Scientist: The target is a nuclear transport factor 2 family protein from Actinomycetes.

Target sequence: MEAAIRTYFDGCNEADTAKTAAGFHPDAVHYFPPGLDGPWTGAATIAAHWRRLTLTIGSAWTIDRLITDPATHQAVIEWTHYKTAPGGFLRGDEWYAFDPDTGLITEIRAYYASRSDGRDHVELEGFDYGARGYQLSCPVDRPHPDAQY

Starting binder: SEKDEKREKVLEYILNAVLYIPEASKEDKEYASKMAKKLVKKLPNEDLDEIIELLKEIIESDSKNKEILEKLLKKVEEVKKKR

Every structure and outcome here is a model's prediction rather than a measurement.

How would binding shift if the binder took on Pro22→Tyr and Tyr31→Arg?

Colleague: It is predicted to weaken greatly, so the starting design stays. Pro22 rests against target Phe32, Leu36, Asp37 and Trp40, while Tyr31 touches target Ala85 and Pro86 and hydrogen-bonds to Asp146. The variant cannot be placed reliably, so neither substitution can be singled out.

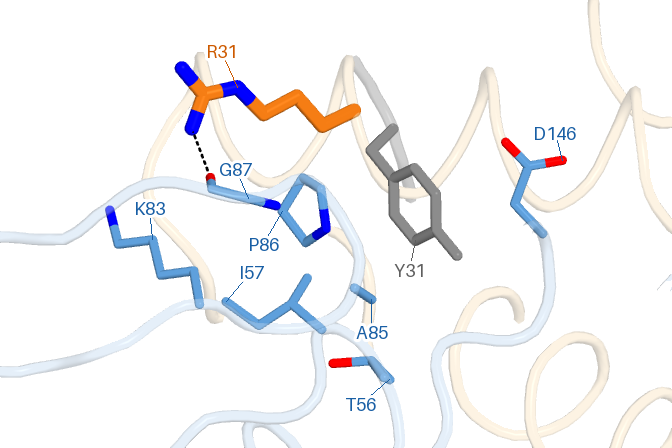
Tyr31→Arg near target Ala85, Pro86 and Asp146, with the old side chain gray, the new orange and target residues blue. Throughout, dashed lines are the polar contacts of just the one model drawn; the text goes by what most predictions agree on, which may be fewer bonds.

Scientist: Can the Pro22→Glu, Ala32→Leu variant out-bind the running best?

Colleague: Yes, by a wide predicted margin, and it becomes the running best. Glu22 gives up proline's contacts and only grazes target Asp37, but Leu32 in helix 2 reaches target Thr56, which alanine does not. The binder also shifts: its Tyr13 gains target Pro145, and its Asn16 switches hydrogen bonds from target Thr56 to Arg52. The gain may reflect this new seating as much as either side chain.

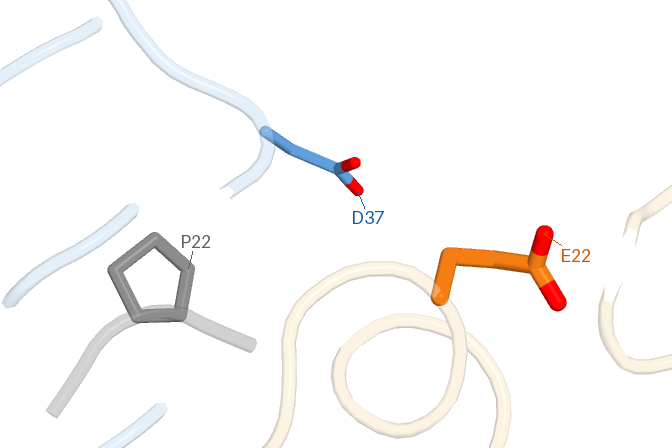
Pro22→Glu beside target Asp37, with the old binder laid onto the new pose.

Scientist: I only have budget for variants that improve binding. Does Lys3→Glu with Asn16→Glu qualify?

Colleague: It doesn't; predicted binding is flat, and neither is kept. Position 3 has no lasting contact either way. Glu16 replaces a hydrogen bond to target Arg52 with a salt bridge, apparently an even trade, perhaps because a charge costs more to pull from water.

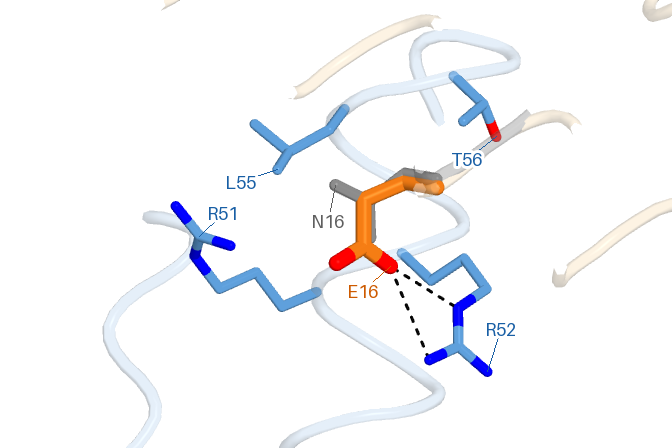
Asn16→Glu near target Arg51, Arg52 and Thr56.

Scientist: If Val10→Ile, Glu27→Arg and Tyr31→Trp were made, would binding suffer?

Colleague: No, modelled binding improves, and all three join the running best. Glu27 sits near target Asp120, negative against negative. Arg27 forms a salt bridge there and hydrogen-bonds to the backbone of target Gly87, though it approaches the target's positive Lys83. Ile10 retains target Tyr149, and Trp31 retains target Ile57, Ala85 and Pro86. The charge reversal is a plausible cause, but this trial doesn't isolate it.

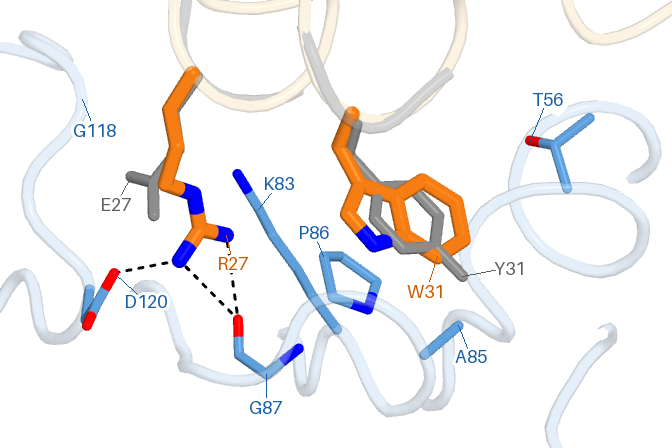
Tyr31→Trp and Glu27→Arg with target Pro86, Gly87 and Asp120.

Scientist: After Glu12→Trp and Leu19→Phe, how well does this binder bind?

Colleague: Far less well, by prediction, so both are dropped. In helix 1, Glu12 forms a salt bridge with target Arg51 and touches Leu55, while Leu19 leans on target Arg52. No dependable arrangement emerges for the variant, but tryptophan cannot supply that charge pair, which may contribute.

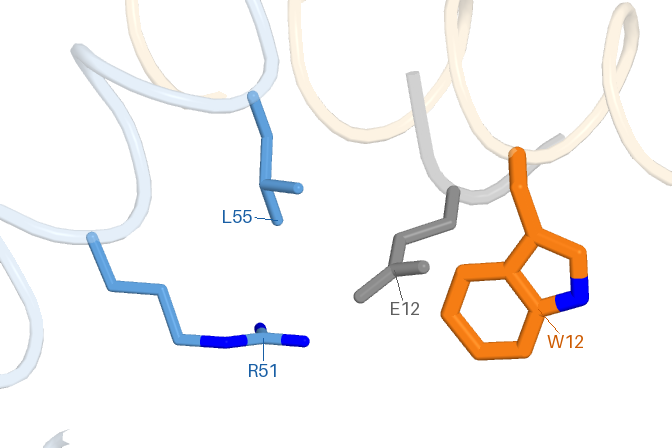
Glu12→Trp beside target Arg51 and Leu55.

Scientist: How would binding shift with Lys6→Arg, Glu12→Val and Leu19→Met?

Colleague: It is expected to weaken sharply. Met19 preserves the contact with target Arg52, but Arg6 loses target Tyr149, and the short, uncharged Val12 reaches neither target Arg51 nor Leu55. Losing two footholds along helix 1 probably explains the drop.

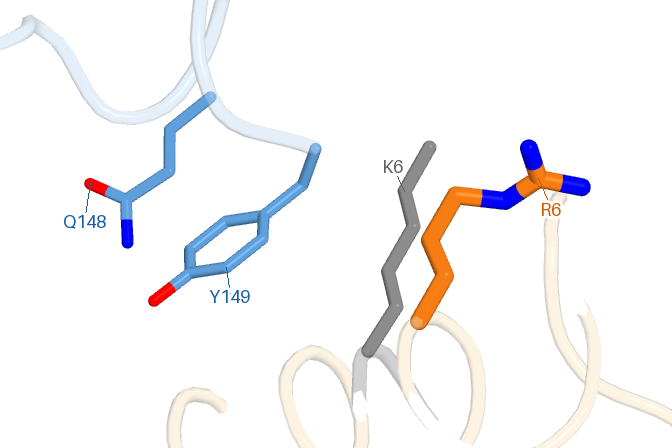
Lys6→Arg near target Gln148 and Tyr149.

Scientist: Can a variant with Lys9→Tyr, Glu12→Phe and Ala17→Asp out-bind the running best?

Colleague: No, it is predicted to fall far short, with no trustworthy bound structure. In the running best, Lys9 lies against target Tyr149, Glu12 pairs with target Arg51, and Ala17 brushes target Thr56. Removing the salt bridge could hurt, as could putting aspartate, a poor helix former, inside helix 1.

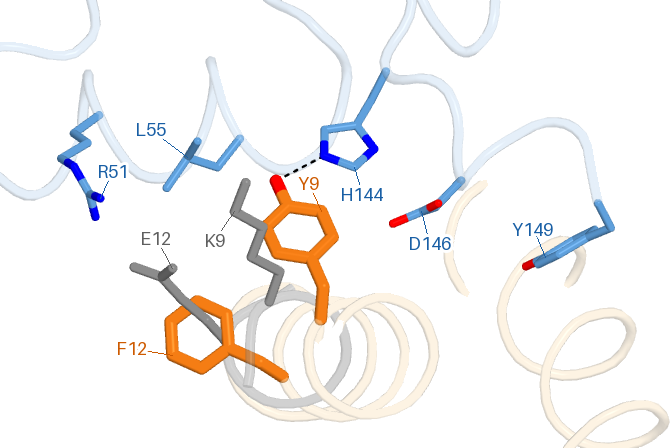
Lys9→Tyr and Glu12→Phe with target Arg51, Leu55 and Tyr149.

Scientist: Does Lys9→Tyr with Arg27→Glu and Trp31→Tyr earn a place in my budget?

Colleague: It doesn't; computed binding goes down steeply. Tyr9 still meets target Tyr149, and Tyr31 keeps tryptophan's partners while adding a hydrogen bond to target His144. Glu27, however, gives up the bond to target Gly87 and again faces Asp120 with a like charge. That reversal is a likely culprit, though binder Tyr13 and Met35 also lose contacts with the target's C-terminal tail.

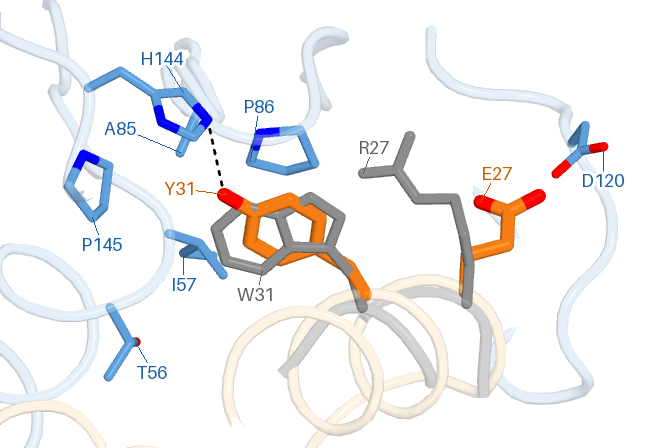
Trp31→Tyr and Arg27→Glu with target Pro86, Asp120 and His144.

Scientist: Would binding suffer with Asn16→Glu, Trp31→Tyr and Lys37→Glu?

Colleague: No, it is predicted to hold steady, leaving the running best unchanged. Glu16 again pairs with target Arg52, and position 37 stays off the interface. Tyr31 covers target Ile57, Ala85 and Pro86 as tryptophan does, suggesting that either ring serves and that the previous loss comes from the other substitutions.

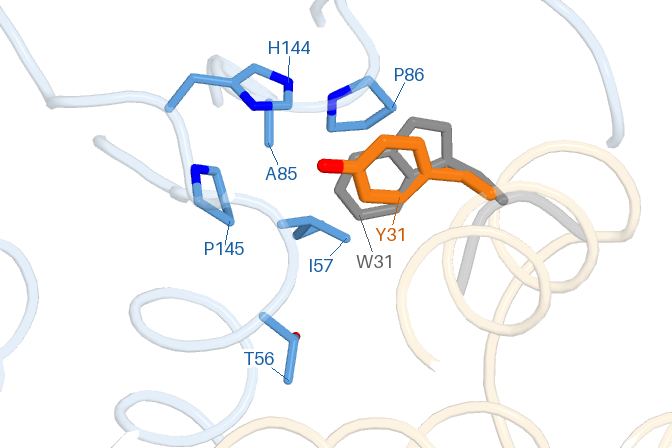
Trp31→Tyr against target Ile57, Ala85 and Pro86.

Scientist: After Glu12→Gly and Leu19→Gln, how well does it bind?

Colleague: Much less well in the prediction. Gln19 trades packing against target Arg52 for a hydrogen bond, and Gly12 loses target Arg51 and Leu55. Glycine can also loosen a helix. Large and small replacements for Glu12 all accompany losses, which points to its charge, although none is tested alone.

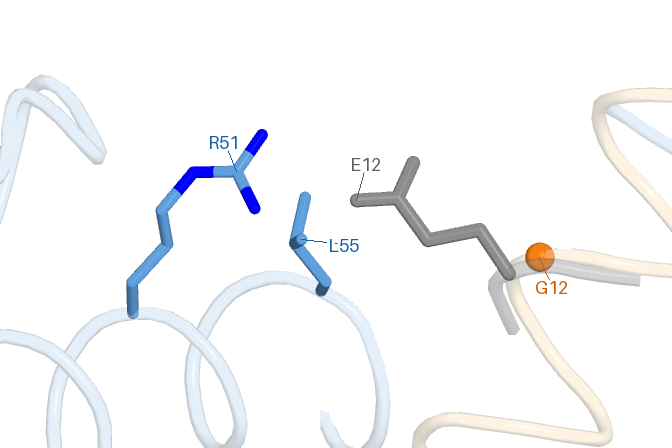
Glu12→Gly beside target Arg51 and Leu55.

Scientist: How would binding respond to Lys9→Arg, Tyr13→Ile and Glu22→Phe?

Colleague: A large drop is predicted. Tyr13 nestles among target Leu55, Thr56, Pro145 and Tyr149 and hydrogen-bonds to the Thr56 backbone. Ile13, shorter and without a hydroxyl, keeps only Tyr149. Arg9 adds a hydrogen bond to that same target residue and Phe22 skims target Asp37, apparently too little to compensate.

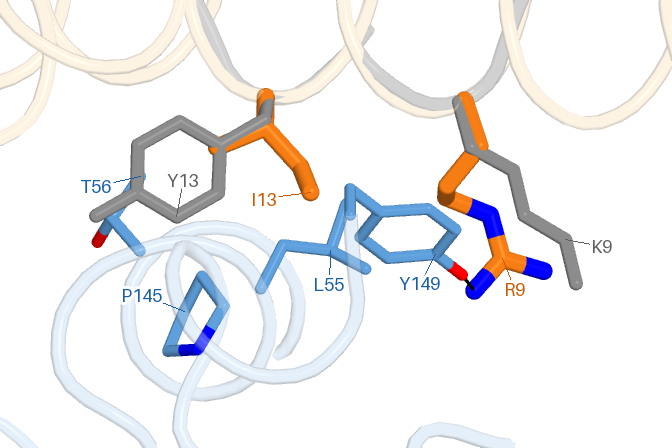
Tyr13→Ile and Lys9→Arg among target Leu55, Thr56, Pro145 and Tyr149.

Scientist: Can Ala24→Phe with Trp31→Phe beat the running best?

Colleague: No, its predicted binding falls short. Phe24 reaches from the binder's loop to target Leu53 and Ile57, unlike alanine, and Phe31 keeps tryptophan's partners and adds target His144. But helix 1 loses Glu12's contact with target Leu55, along with Asn16's hydrogen bond and Leu19's packing to target Arg52. New bulk may be nudging that helix out of place.

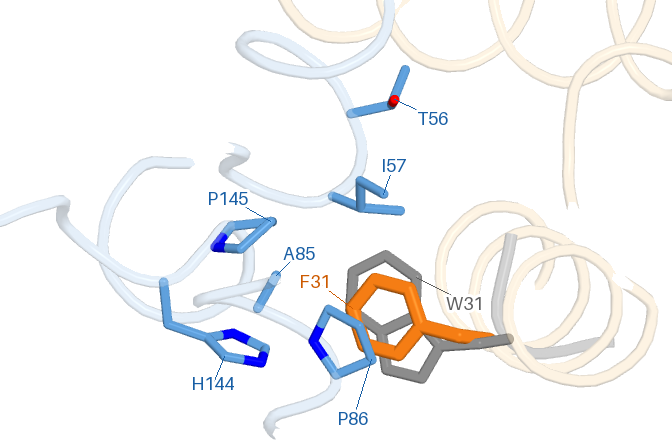
Trp31→Phe near target Ile57, Pro86 and His144.

Scientist: Does the combination of Glu22→Met, Ala24→Leu and Lys38→Glu qualify for my budget?

Colleague: It doesn't; expected binding plunges, and the variant's placement is uncertain. Glu22 and Ala24 have no stable target contacts to lose, whereas Lys38 in helix 2 forms a salt bridge with target Asp146. Glutamate there could turn attraction into repulsion.

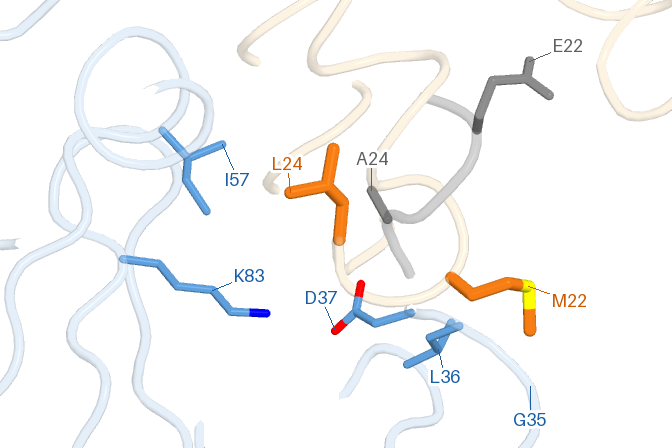
Glu22→Met and Ala24→Leu near target Asp37 and Ile57, with the variant laid onto the earlier pose.

Scientist: If Glu12→Met, Glu23→Trp and Arg27→Ser were made, would binding suffer?

Colleague: Yes, modelled binding suffers. Glu23 hydrogen-bonds to target His49 but sits beside the like-charged Asp37. Trp23 instead settles among target Phe32, Leu36, Asp37, Trp40 and Leu53 and bonds to the Asp37 backbone. Meanwhile Met12 and Ser27 forfeit the salt bridges to target Arg51 and Asp120. The loss is milder than in other trials replacing Glu12, so filling that largely hydrophobic patch may partly compensate.

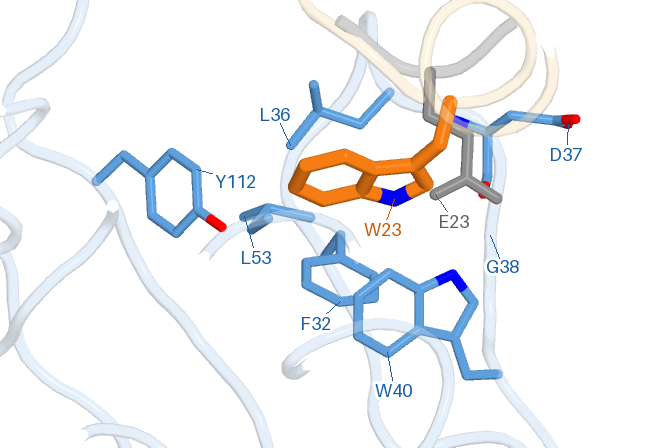
Glu23→Trp among target Phe32, Leu36, Asp37, Trp40 and Leu53.

Scientist: After Lys6→Glu and Trp31→Tyr, how well does the binder hold on?

Colleague: Less well than the running best, by prediction. Glu6 still touches target Tyr149, but binder Lys42 stops packing there, and Tyr31 loses target Ile57. Since Tyr31 is tolerated in an earlier trial, suspicion leans toward Glu6, perhaps because the target's tail already carries negative charge.

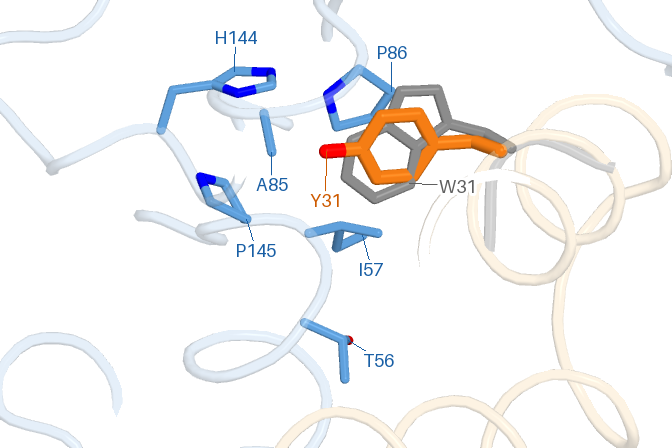
Trp31→Tyr near target Ile57, Ala85 and Pro86.

Scientist: How would binding shift if the binder took on Lys6→Tyr and Tyr20→Leu?

Colleague: It is predicted to weaken severely. Lys6 lies against target Tyr149, and Tyr20 spans target Arg52, Leu53 and Ile57. Leucine may be too small to cover that surface, but without a credible bound structure this remains a guess.

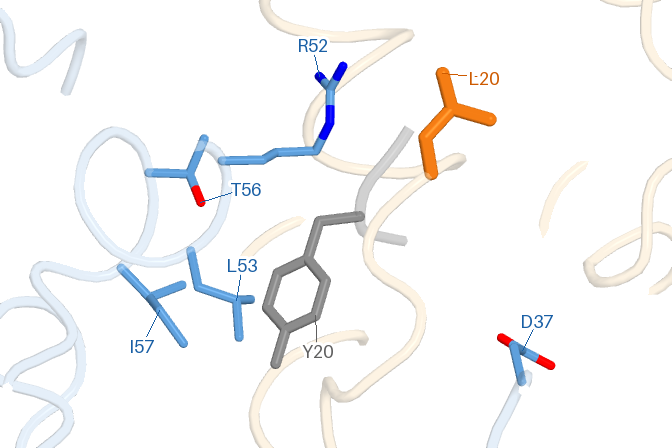
Tyr20→Leu near target Arg52, Leu53 and Ile57.

Scientist: Can the Lys9→Val, Met35→Lys variant out-bind the running best?

Colleague: No, its computed binding is far weaker. Val9 loses target Tyr149 and only brushes Gln148, while Lys35 abandons methionine's contact with target Pro145. Binder Lys6, Glu12 and Lys38 lose contacts too. The target's tail seems to need a long side chain at binder position 9 and a nonpolar one at 35.

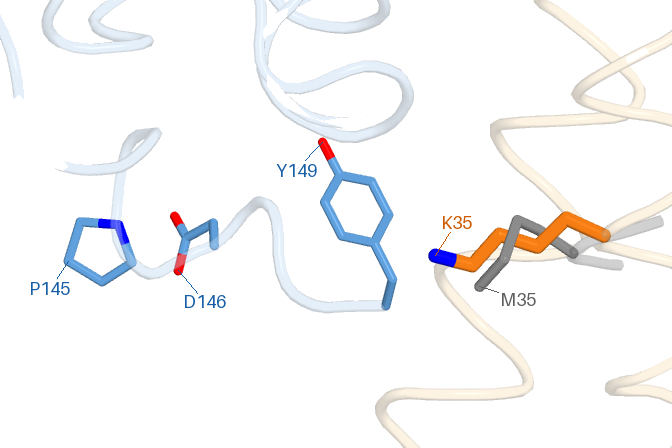
Met35→Lys near target Pro145, Asp146 and Tyr149.

Scientist: Is Lys38→Phe with Leu39→Ile worth a share of the budget?

Colleague: It isn't; predicted binding falls heavily, and no convincing complex emerges. Phenylalanine cannot reproduce Lys38's salt bridge to target Asp146. Isoleucine, branching closer to the backbone, may also fit target Tyr149 less well than Leu39 does.

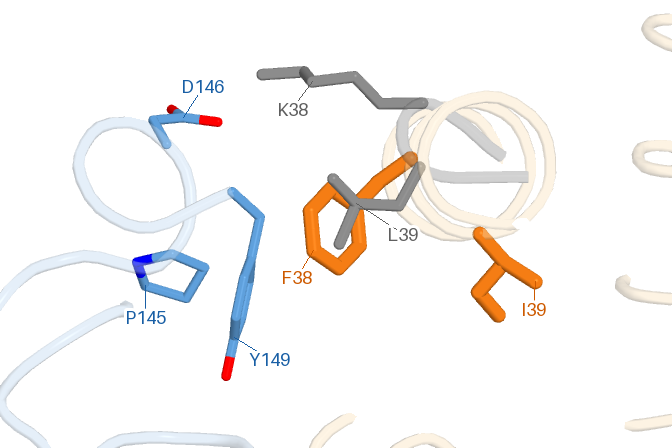
Lys38→Phe and Leu39→Ile near target Asp146 and Tyr149, with the variant laid onto the earlier pose.

Scientist: Would binding suffer with Tyr20→Phe, Glu23→Gln and Asp28→Ser?

Colleague: Yes, badly, according to the prediction. The substitutions remove Tyr20's hydroxyl, neutralize Glu23 beside target His49 and Asp37, and take away the charge that pairs Asp28 with target Lys83. That salt bridge is a reasonable suspect, but the variant's position is too uncertain for contacts to explain the result.

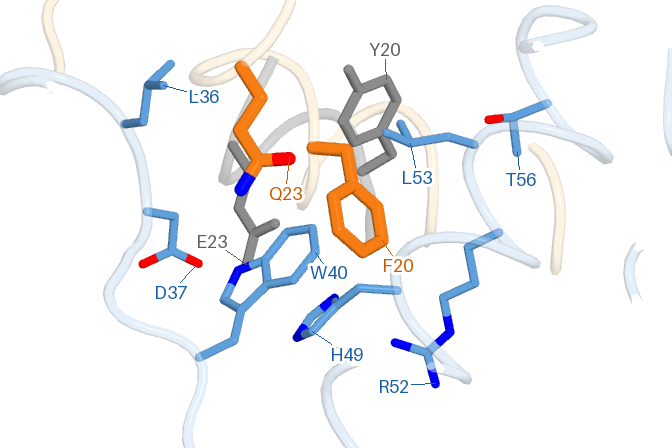
Glu23→Gln and Tyr20→Phe near target Asp37, His49, Arg52 and Leu53.

Scientist: Which design is best overall?

Colleague: The one carrying Val10→Ile, Pro22→Glu, Glu27→Arg, Tyr31→Trp and Ala32→Leu. It is predicted to bind far better than the start, with a confidently modelled interface.

Final binder: SEKDEKREKILEYILNAVLYIEEASKRDKEWLSKMAKKLVKKLPNEDLDEIIELLKEIIESDSKNKEILEKLLKKVEEVKKKR

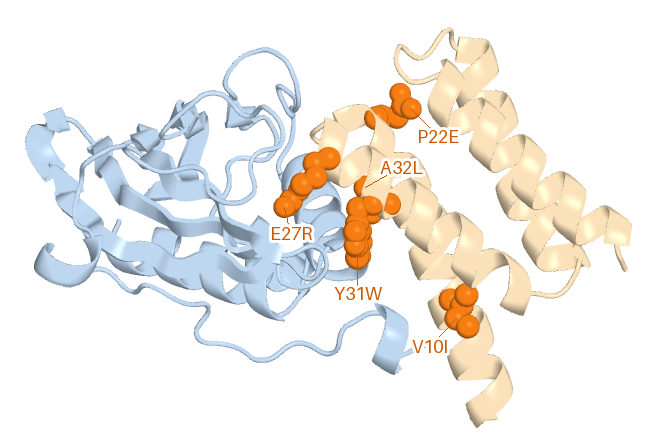
The final complex, with the target pale blue, the binder pale orange and side chains that differ from the start as orange spheres.

Scientist: So what does this target want from a binder?

Colleague: The predictions favor two helices with well-matched charges, though substitutions come in groups here, so each position's role is an inference. The favored binder has acids at 12 and 28 for target Arg51 and Lys83, and bases at 27 and 38 for target Asp120 and Asp146.

They also favor broad rings on the binder: Tyr13 linking target Leu55 and Thr56 to the tail, Tyr20 across target Arg52, Leu53 and Ile57, and tryptophan or tyrosine at 31 over target Ala85 and Pro86. Nonpolar Leu32 and Met35 cover target Ile57 and Pro145, while binder Lys6, Lys9, Ile10, Leu39 and Lys42 surround target Tyr149. Position 16 appears to accept asparagine or glutamate opposite target Arg52.

The predictions argue against giving up those salt bridges, facing target Asp120 or Asp146 with an acid, shrinking binder Tyr13 or Tyr20, and adding hydrophobic contacts at the expense of those helix 1 already makes.